A glutamate juts from a helix of the target, an ArsR family transcriptional regulator from Betaproteobacteria, and the starting nanobody's CDR2 loop surrounds it with hydrogen bonds. Beside it lies a nonpolar patch of alanines, valines and leucine.

Target sequence: MKYVDVTRAILEALAAVHPRGIHAEALAALVSCEEPALRKELWLLKETGAVERSGATEVCITNAAMRTLRRSPPQT

Starting nanobody: QVQLVESGGGSVQAGGSLRLSCAASGSTLTLIVTGWYRQAPGKQRELVAAIFSLGSRNYADFVKGRFTISRDNAKNTVYLQMNSLKPEDTAVYYCKAVYGDGSRGGELVDYWGQGTQVTVSS

Backbone model:
Amino acid sequence: MKYVDVTRAILEALAAVHPRGIHAEALAALVSCEEPALRKELWLLKETGAVERSGATEVCITNAAMRTLRRSPPQT
Amino acid sequence: QVQLVESGGGSVQAGGSLRLSCAASGSTLTLIVTGWYRQAPGKQRELVAAIFSLGSRNYADFVKGRFTISRDNAKNTVYLQMNSLKPEDTAVYYCKAVYGDGSRGGELVDYWGQGTQVTVSS
């Protein structure tokens, strides 16, 4: 998706189910992103502390990222 | 169980506008994303636009600024404003909503509307 802020879409999807996670495979389908590209985005988000692993295959958003996301609503 | 009721389809001449609506019944499940898809005869169903839980929007490349997705939370309704319509926009448009399963965040449940026909004549 050339017009998609994939990073924000990932974080919003995870925020919707916080504090639970979403399976990475299901997340790829949700944000319409190919799995290799999603893995790269998730790796970067883990490095910055925005997401963390939850169990074997799930990722969840951190409390710190939740605070940042809610303070910075998307542009209309 | 969630029901999605689509409306707003119809026939219009090229250059015209239509506004599609997708009204969702109430649910205790958490809404993650609502999207509009379309399927023209002989083609695969394709994503048109999506809106996420905090309002981030996602558009297919072919939209090129002509369509806008929006949400009215009070009415549990998602809209697709379609401007500058072209004959190639002719298709059945479907609303899809994805919810989280409350007991396991890793599993999701999808609901689809029945579809609404959009016909754009030259």

Nothing here comes from a binding experiment: every structure and outcome is predicted. Residues are numbered sequentially along each chain, not by an antibody scheme. Mutations are always in the binder, and each variant is built from and compared with the baseline, the best design so far. Mutations carry forward only when a variant replaces that baseline.

## Variant 1

What happens with L31S in CDR1 and S56R in CDR2?

Result: The modelled interaction gets much weaker, with no reliable pose. Binder L31 only grazes target A16, but S56 hydrogen-bonds to target E12 through both backbone and side chain. Despite its complementary charge, arginine may be too long to replace that hydroxyl.

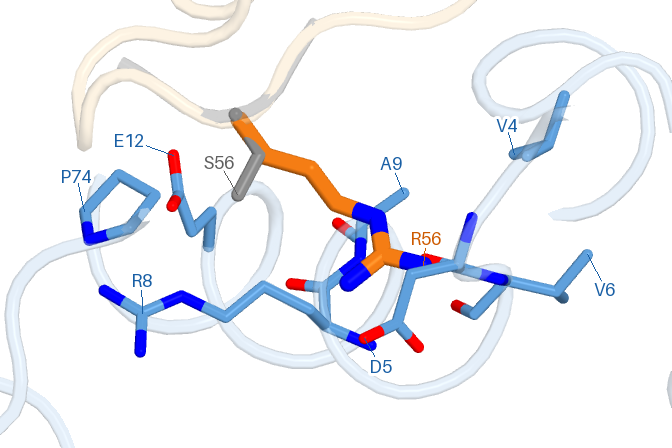
S56R overlaid on the baseline pose near target R8 and E12, with the old side chain gray, the new one orange and target residues blue. The close-ups each come from a single predicted structure, whose polar contacts are dashed; the description keeps to bonds found in a majority of the models.

## Variant 2

How do F52R and S56A fare?

Result: Predicted binding weakens sharply, and the binder cannot be placed confidently. Baseline F52 rests against target A9, E12, L30 and V31. Arginine brings charge to this largely nonpolar spot, while alanine removes a hydroxyl that bonds to E12. Either could be costly.

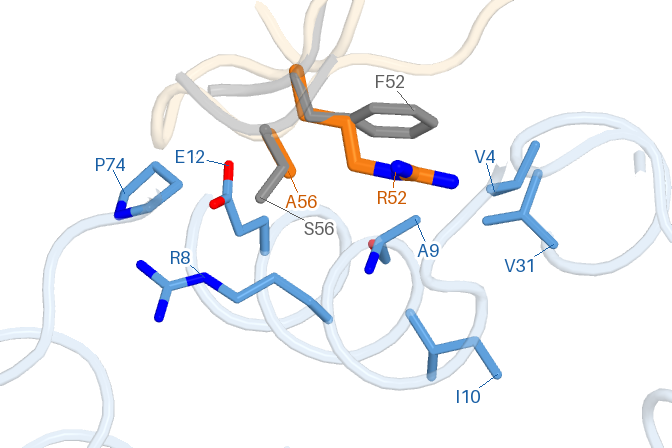
F52R and S56A overlaid on the baseline pose near target A9, E12 and V31.

## Variant 3

What if two glycines grow, through G55F and G105L?

Result: A far weaker modelled interaction follows, without a dependable pose. Binder G55 bonds to target E12 through its backbone, while G105 brushes target R20 and G21. Bulky side chains may distort turns that glycine makes easily.

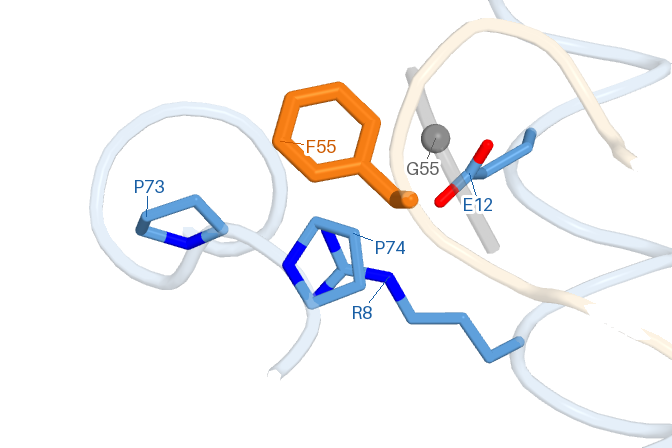
G55F overlaid on the baseline pose near target R8, E12 and P74.

## Variant 4

What do I32L and R57F do?

Result: They greatly weaken the modelled interaction, leaving its geometry uncertain. Baseline I32 sits against target A13 and V17, whereas R57 hardly reaches target Q75 and T76. Leucine's different branching may fit poorly, but the new phenylalanine could also be responsible.

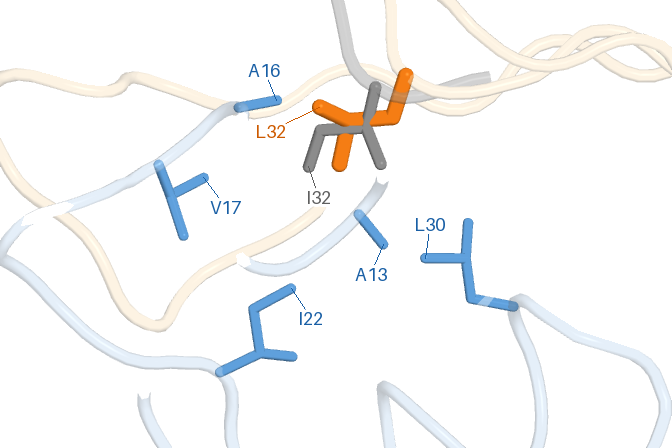
I32L beside target A13, A16 and V17.

## Variant 5

How does F52L combine with G102S in CDR3?

Result: The modelled interaction is much weaker, and no trustworthy pose emerges. Binder G102 only skims target R20, so suspicion falls on position 52, where leucine may cover the nonpolar patch less well than a flat ring.

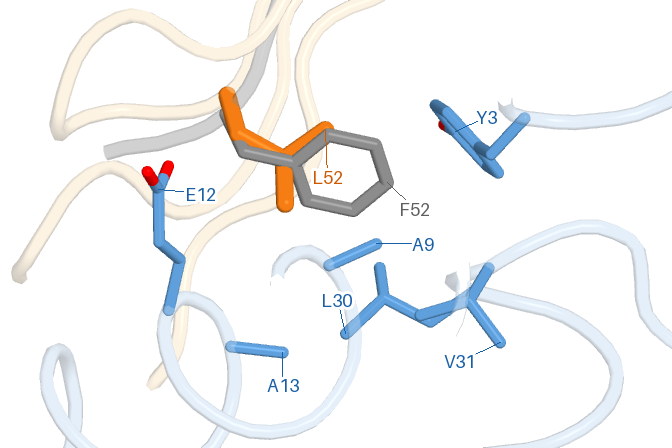
F52L among target A9, E12, L30 and V31.

## Variant 6

What follows from G102S, G105S and G106A?

Result: Predicted strength is about the same, so the baseline stays. Binder S102 gains a backbone hydrogen bond to target R20, which S105 just brushes. Binder A106 trades a backbone bond with target G21 for packing against I22. Gains and losses seem to balance.

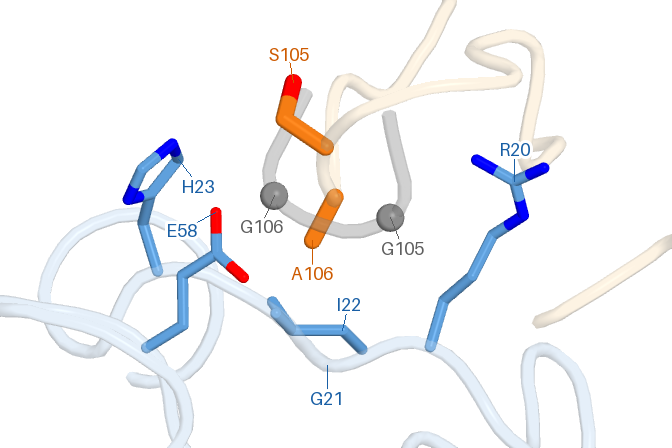
G106A and G105S near target R20, G21 and I22.

## Variant 7

What about two glutamines, I32Q and G106Q?

Result: The modelled interaction weakens greatly, and the pose becomes unreliable. A polar amide probably suits target A13 and V17 less well than isoleucine does. Enlarging binder G106 may also disturb its backbone bond with target G21.

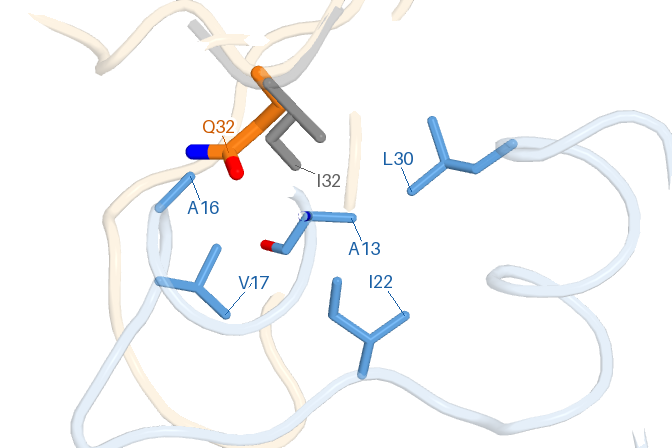
I32Q overlaid on the baseline pose near target A13 and V17.

## Variant 8

How does the binder respond to F52H and G105R?

Result: Its predicted binding is far weaker, with no clear placement. Histidine keeps a ring but is smaller and more polar, plausibly a poor match for target L30 and V31. The new arginine might also be repelled by target R20.

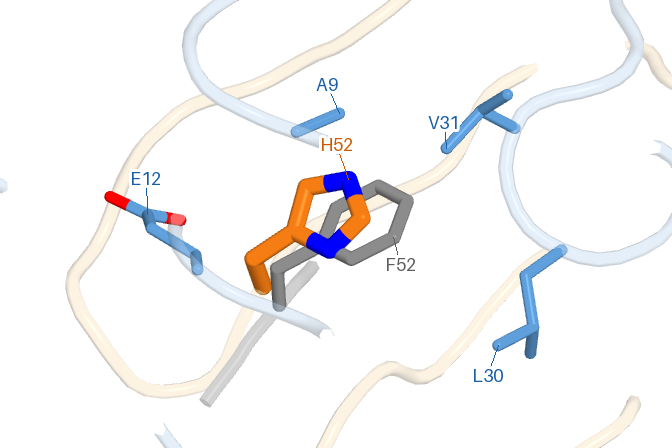
F52H beside target A9, E12, L30 and V31.

## Variant 9

What comes of T30P, L31K and R57A?

Result: The modelled interaction gets stronger, and this becomes the baseline. Binder position 30 shifts its packing from target A16 to V17. Binder K31, like the leucine before it, only grazes A16, which binder S53 now packs against. Binder A57 gains a backbone-to-backbone hydrogen bond with target Q75, perhaps because a smaller side chain lets the chains approach.

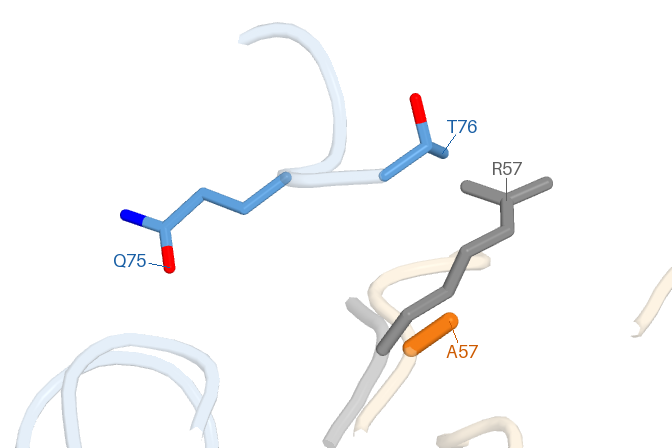
R57A beside target Q75 and T76.

## Variant 10

Where do L29Q and G105P lead?

Result: Predicted binding strengthens, and both mutations are kept. Binder position 29, previously without a stable contact, hydrogen-bonds to target R20, and binder P30 adds packing against target A16. Proline 105 retains the glycine's backbone bond to target H23 and may stiffen CDR3 usefully.

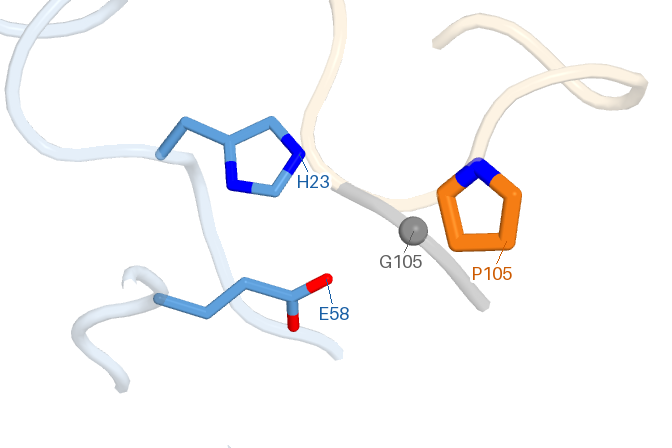
G105P near target H23 and E58.

## Variant 11

What is the effect of Q29M, K31S and N58Y?

Result: The modelled interaction becomes much weaker and lacks a credible pose. Methionine cannot reproduce glutamine's bond to target R20, and tyrosine may crowd target V4, where binder N58 packs. Binder K31 has little contact to lose.

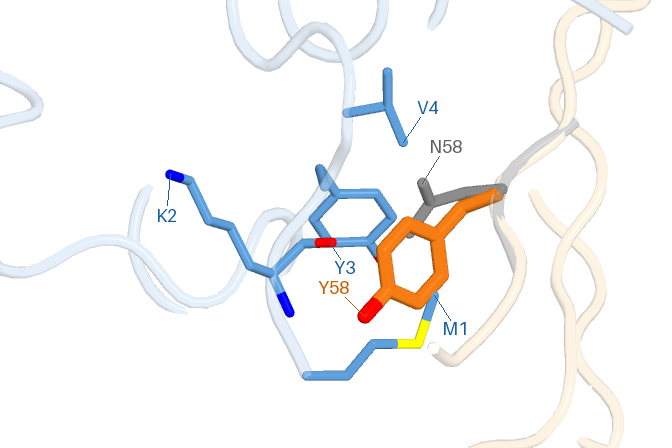
N58Y overlaid on the baseline pose near target Y3 and V4.

## Variant 12

How do P30G, L54F and G100V work together?

Result: They leave the modelled interaction far weaker. Binder F54 keeps target L69 and reaches A15 and M66, but loses leucine's contacts with E12. Binder G30 lets go of target A16 and V17, while binder Q29 and S53 lose hydrogen bonds. New packing, including binder V100 against target V17, apparently cannot compensate.

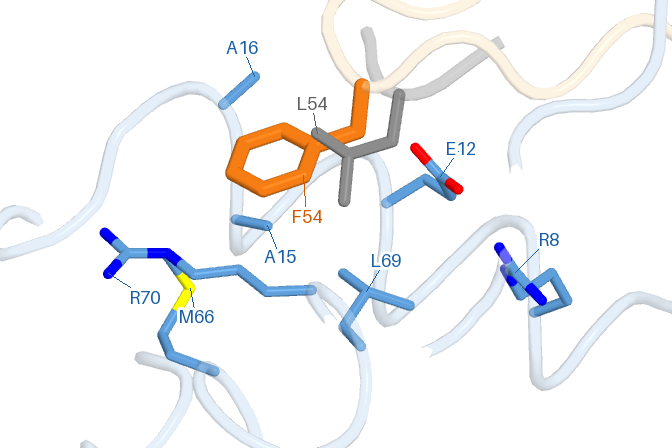
L54F among target E12, A15, M66 and L69.

## Variant 13

What do V33L and S53T change?

Result: Modelled strength holds roughly level, and the baseline stands. Binder T53 loses serine's contacts with target E12 and A16, and binder L54 loses its backbone bond to E12. Closer packing of binder L33 against target L30 may offset this.

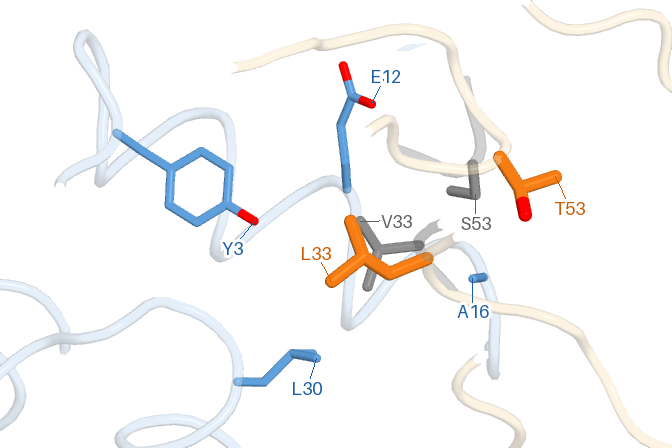
S53T and V33L near target E12, A16 and L30.

## Variant 14

What happens with P30G, A57P and P105V?

Result: The modelled interaction gets weaker. Glycine 30 scarcely reaches target A16 and V17. Proline 57, which has no backbone NH to donate, loses the bond with target Q75. Binder V105 keeps the bond to target H23 and packs against R20, but binder Q29 no longer bonds to that arginine.

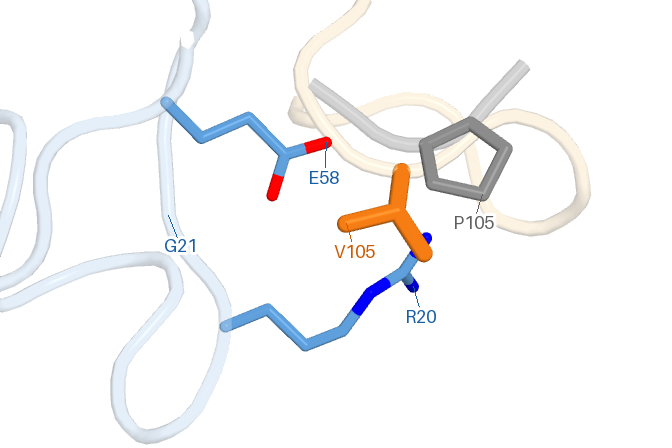
P105V near target R20 and G21.

## Variant 15

What if two side chains shrink, through T28S and L108V?

Result: A stronger modelled interaction makes this the new baseline. Binder position 28 has no lasting contact either way, and V108 keeps target A26 while giving up I22 and L30. Elsewhere, binder Y59 gains a backbone bond with target K2. The local contacts do not explain the improvement.

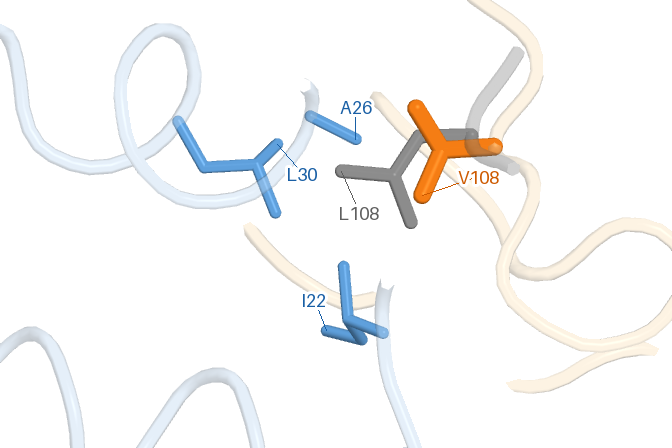
L108V beside target I22, A26 and L30.

## Variant 16

How do K31P, A57T and E107A fare?

Result: Predicted binding gets much weaker. Binder T57 loses alanine's backbone bonds with target V4 and Q75, and A107 gives up most contact with target H23. Binder P30 also leaves target A16 and V17, possibly because a second proline reshapes CDR1.

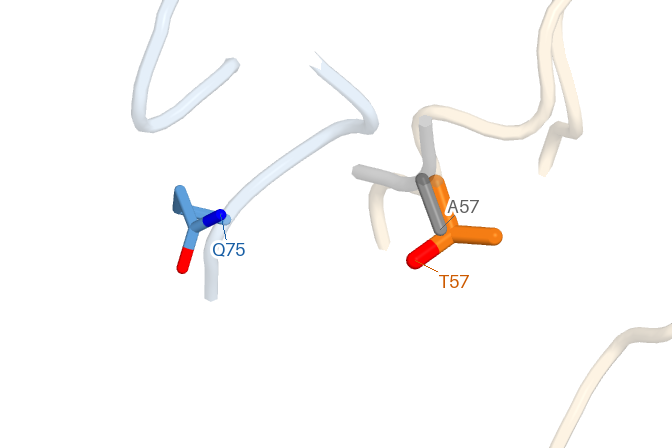
A57T near target Q75.

## Variant 17

What do S53R, Y59I and G102E bring?

Result: They weaken the modelled interaction. Binder R53 loses serine's contacts with target E12 and A16, probably through bulk, and binder L54 loses its bond to E12. Binder I59 gives up tyrosine's packing and backbone bond with target K2, while position 102 still only skims target R20.

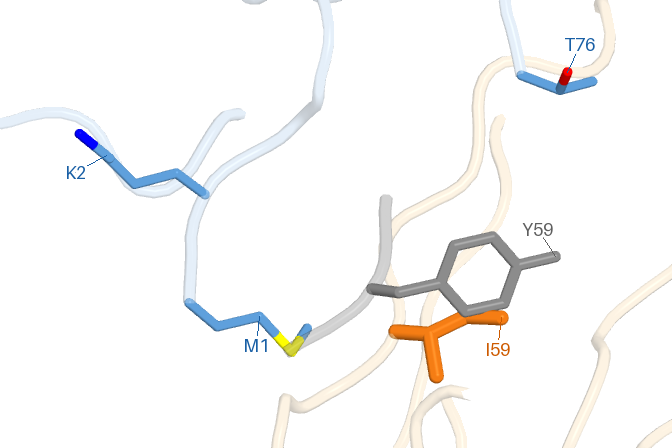
Y59I near target M1 and K2.

## Variant 18

What if S53T comes with V98Q?

Result: The modelled interaction is weaker. Threonine again loses the contacts with target E12 and A16, and binder L54's bond to E12 disappears too. Binder Q98 still meets target L30, but its polar side chain may offer none of the compensation proposed for V33L.

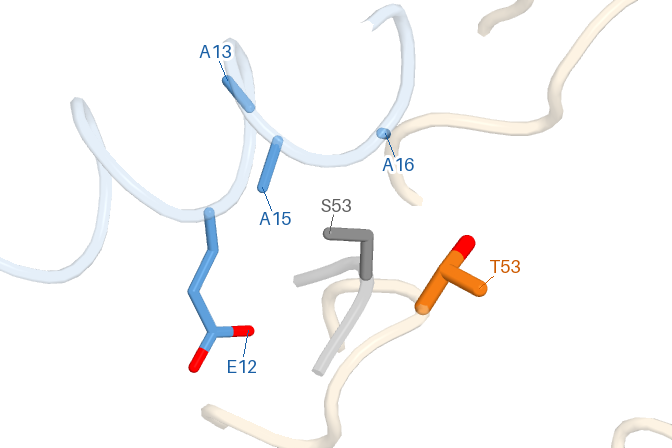
S53T beside target E12 and A16.

## What the target wants

Variant 15 is the best design, with far stronger predicted binding than the start. It carries T28S, L29Q, T30P, L31K, R57A, G105P and L108V.

Final nanobody: QVQLVESGGGSVQAGGSLRLSCAASGSSQPKIVTGWYRQAPGKQRELVAAIFSLGSANYADFVKGRFTISRDNAKNTVYLQMNSLKPEDTAVYYCKAVYGDGSRPGEVVDYWGQGTQVTVSS

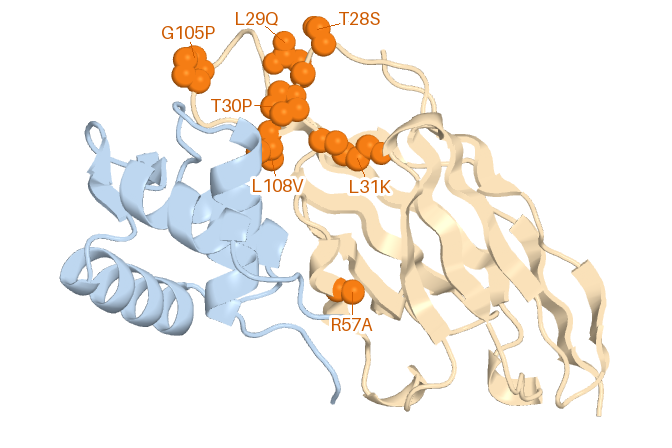
The final complex, with the target pale blue, the binder pale orange and side chains that differ from the start as orange spheres.

Because every variant combines mutations, preferences at single positions are inferences. The predictions favor a CDR2 turn of S53, L54, G55 and S56 that hydrogen-bonds to target E12. Next to it, they favor nonpolar P30, I32, F52 and V98 covering target A9, A13, A16, V17, L30 and V31.

At the edges, they favor a small A57 whose backbone pairs with target V4 and Q75, with binder N58 and Y59 lying along the target's N-terminus. In CDR3, P105 and G106 offer backbone bonds to target H23, and a compact V108 meets target A26.

They generally disfavor bulkier residues around target E12, replacements for binder I32 or F52 even when nonpolar, glycine at binder position 30, and changes that break the backbone pairing at binder positions 57 and 59.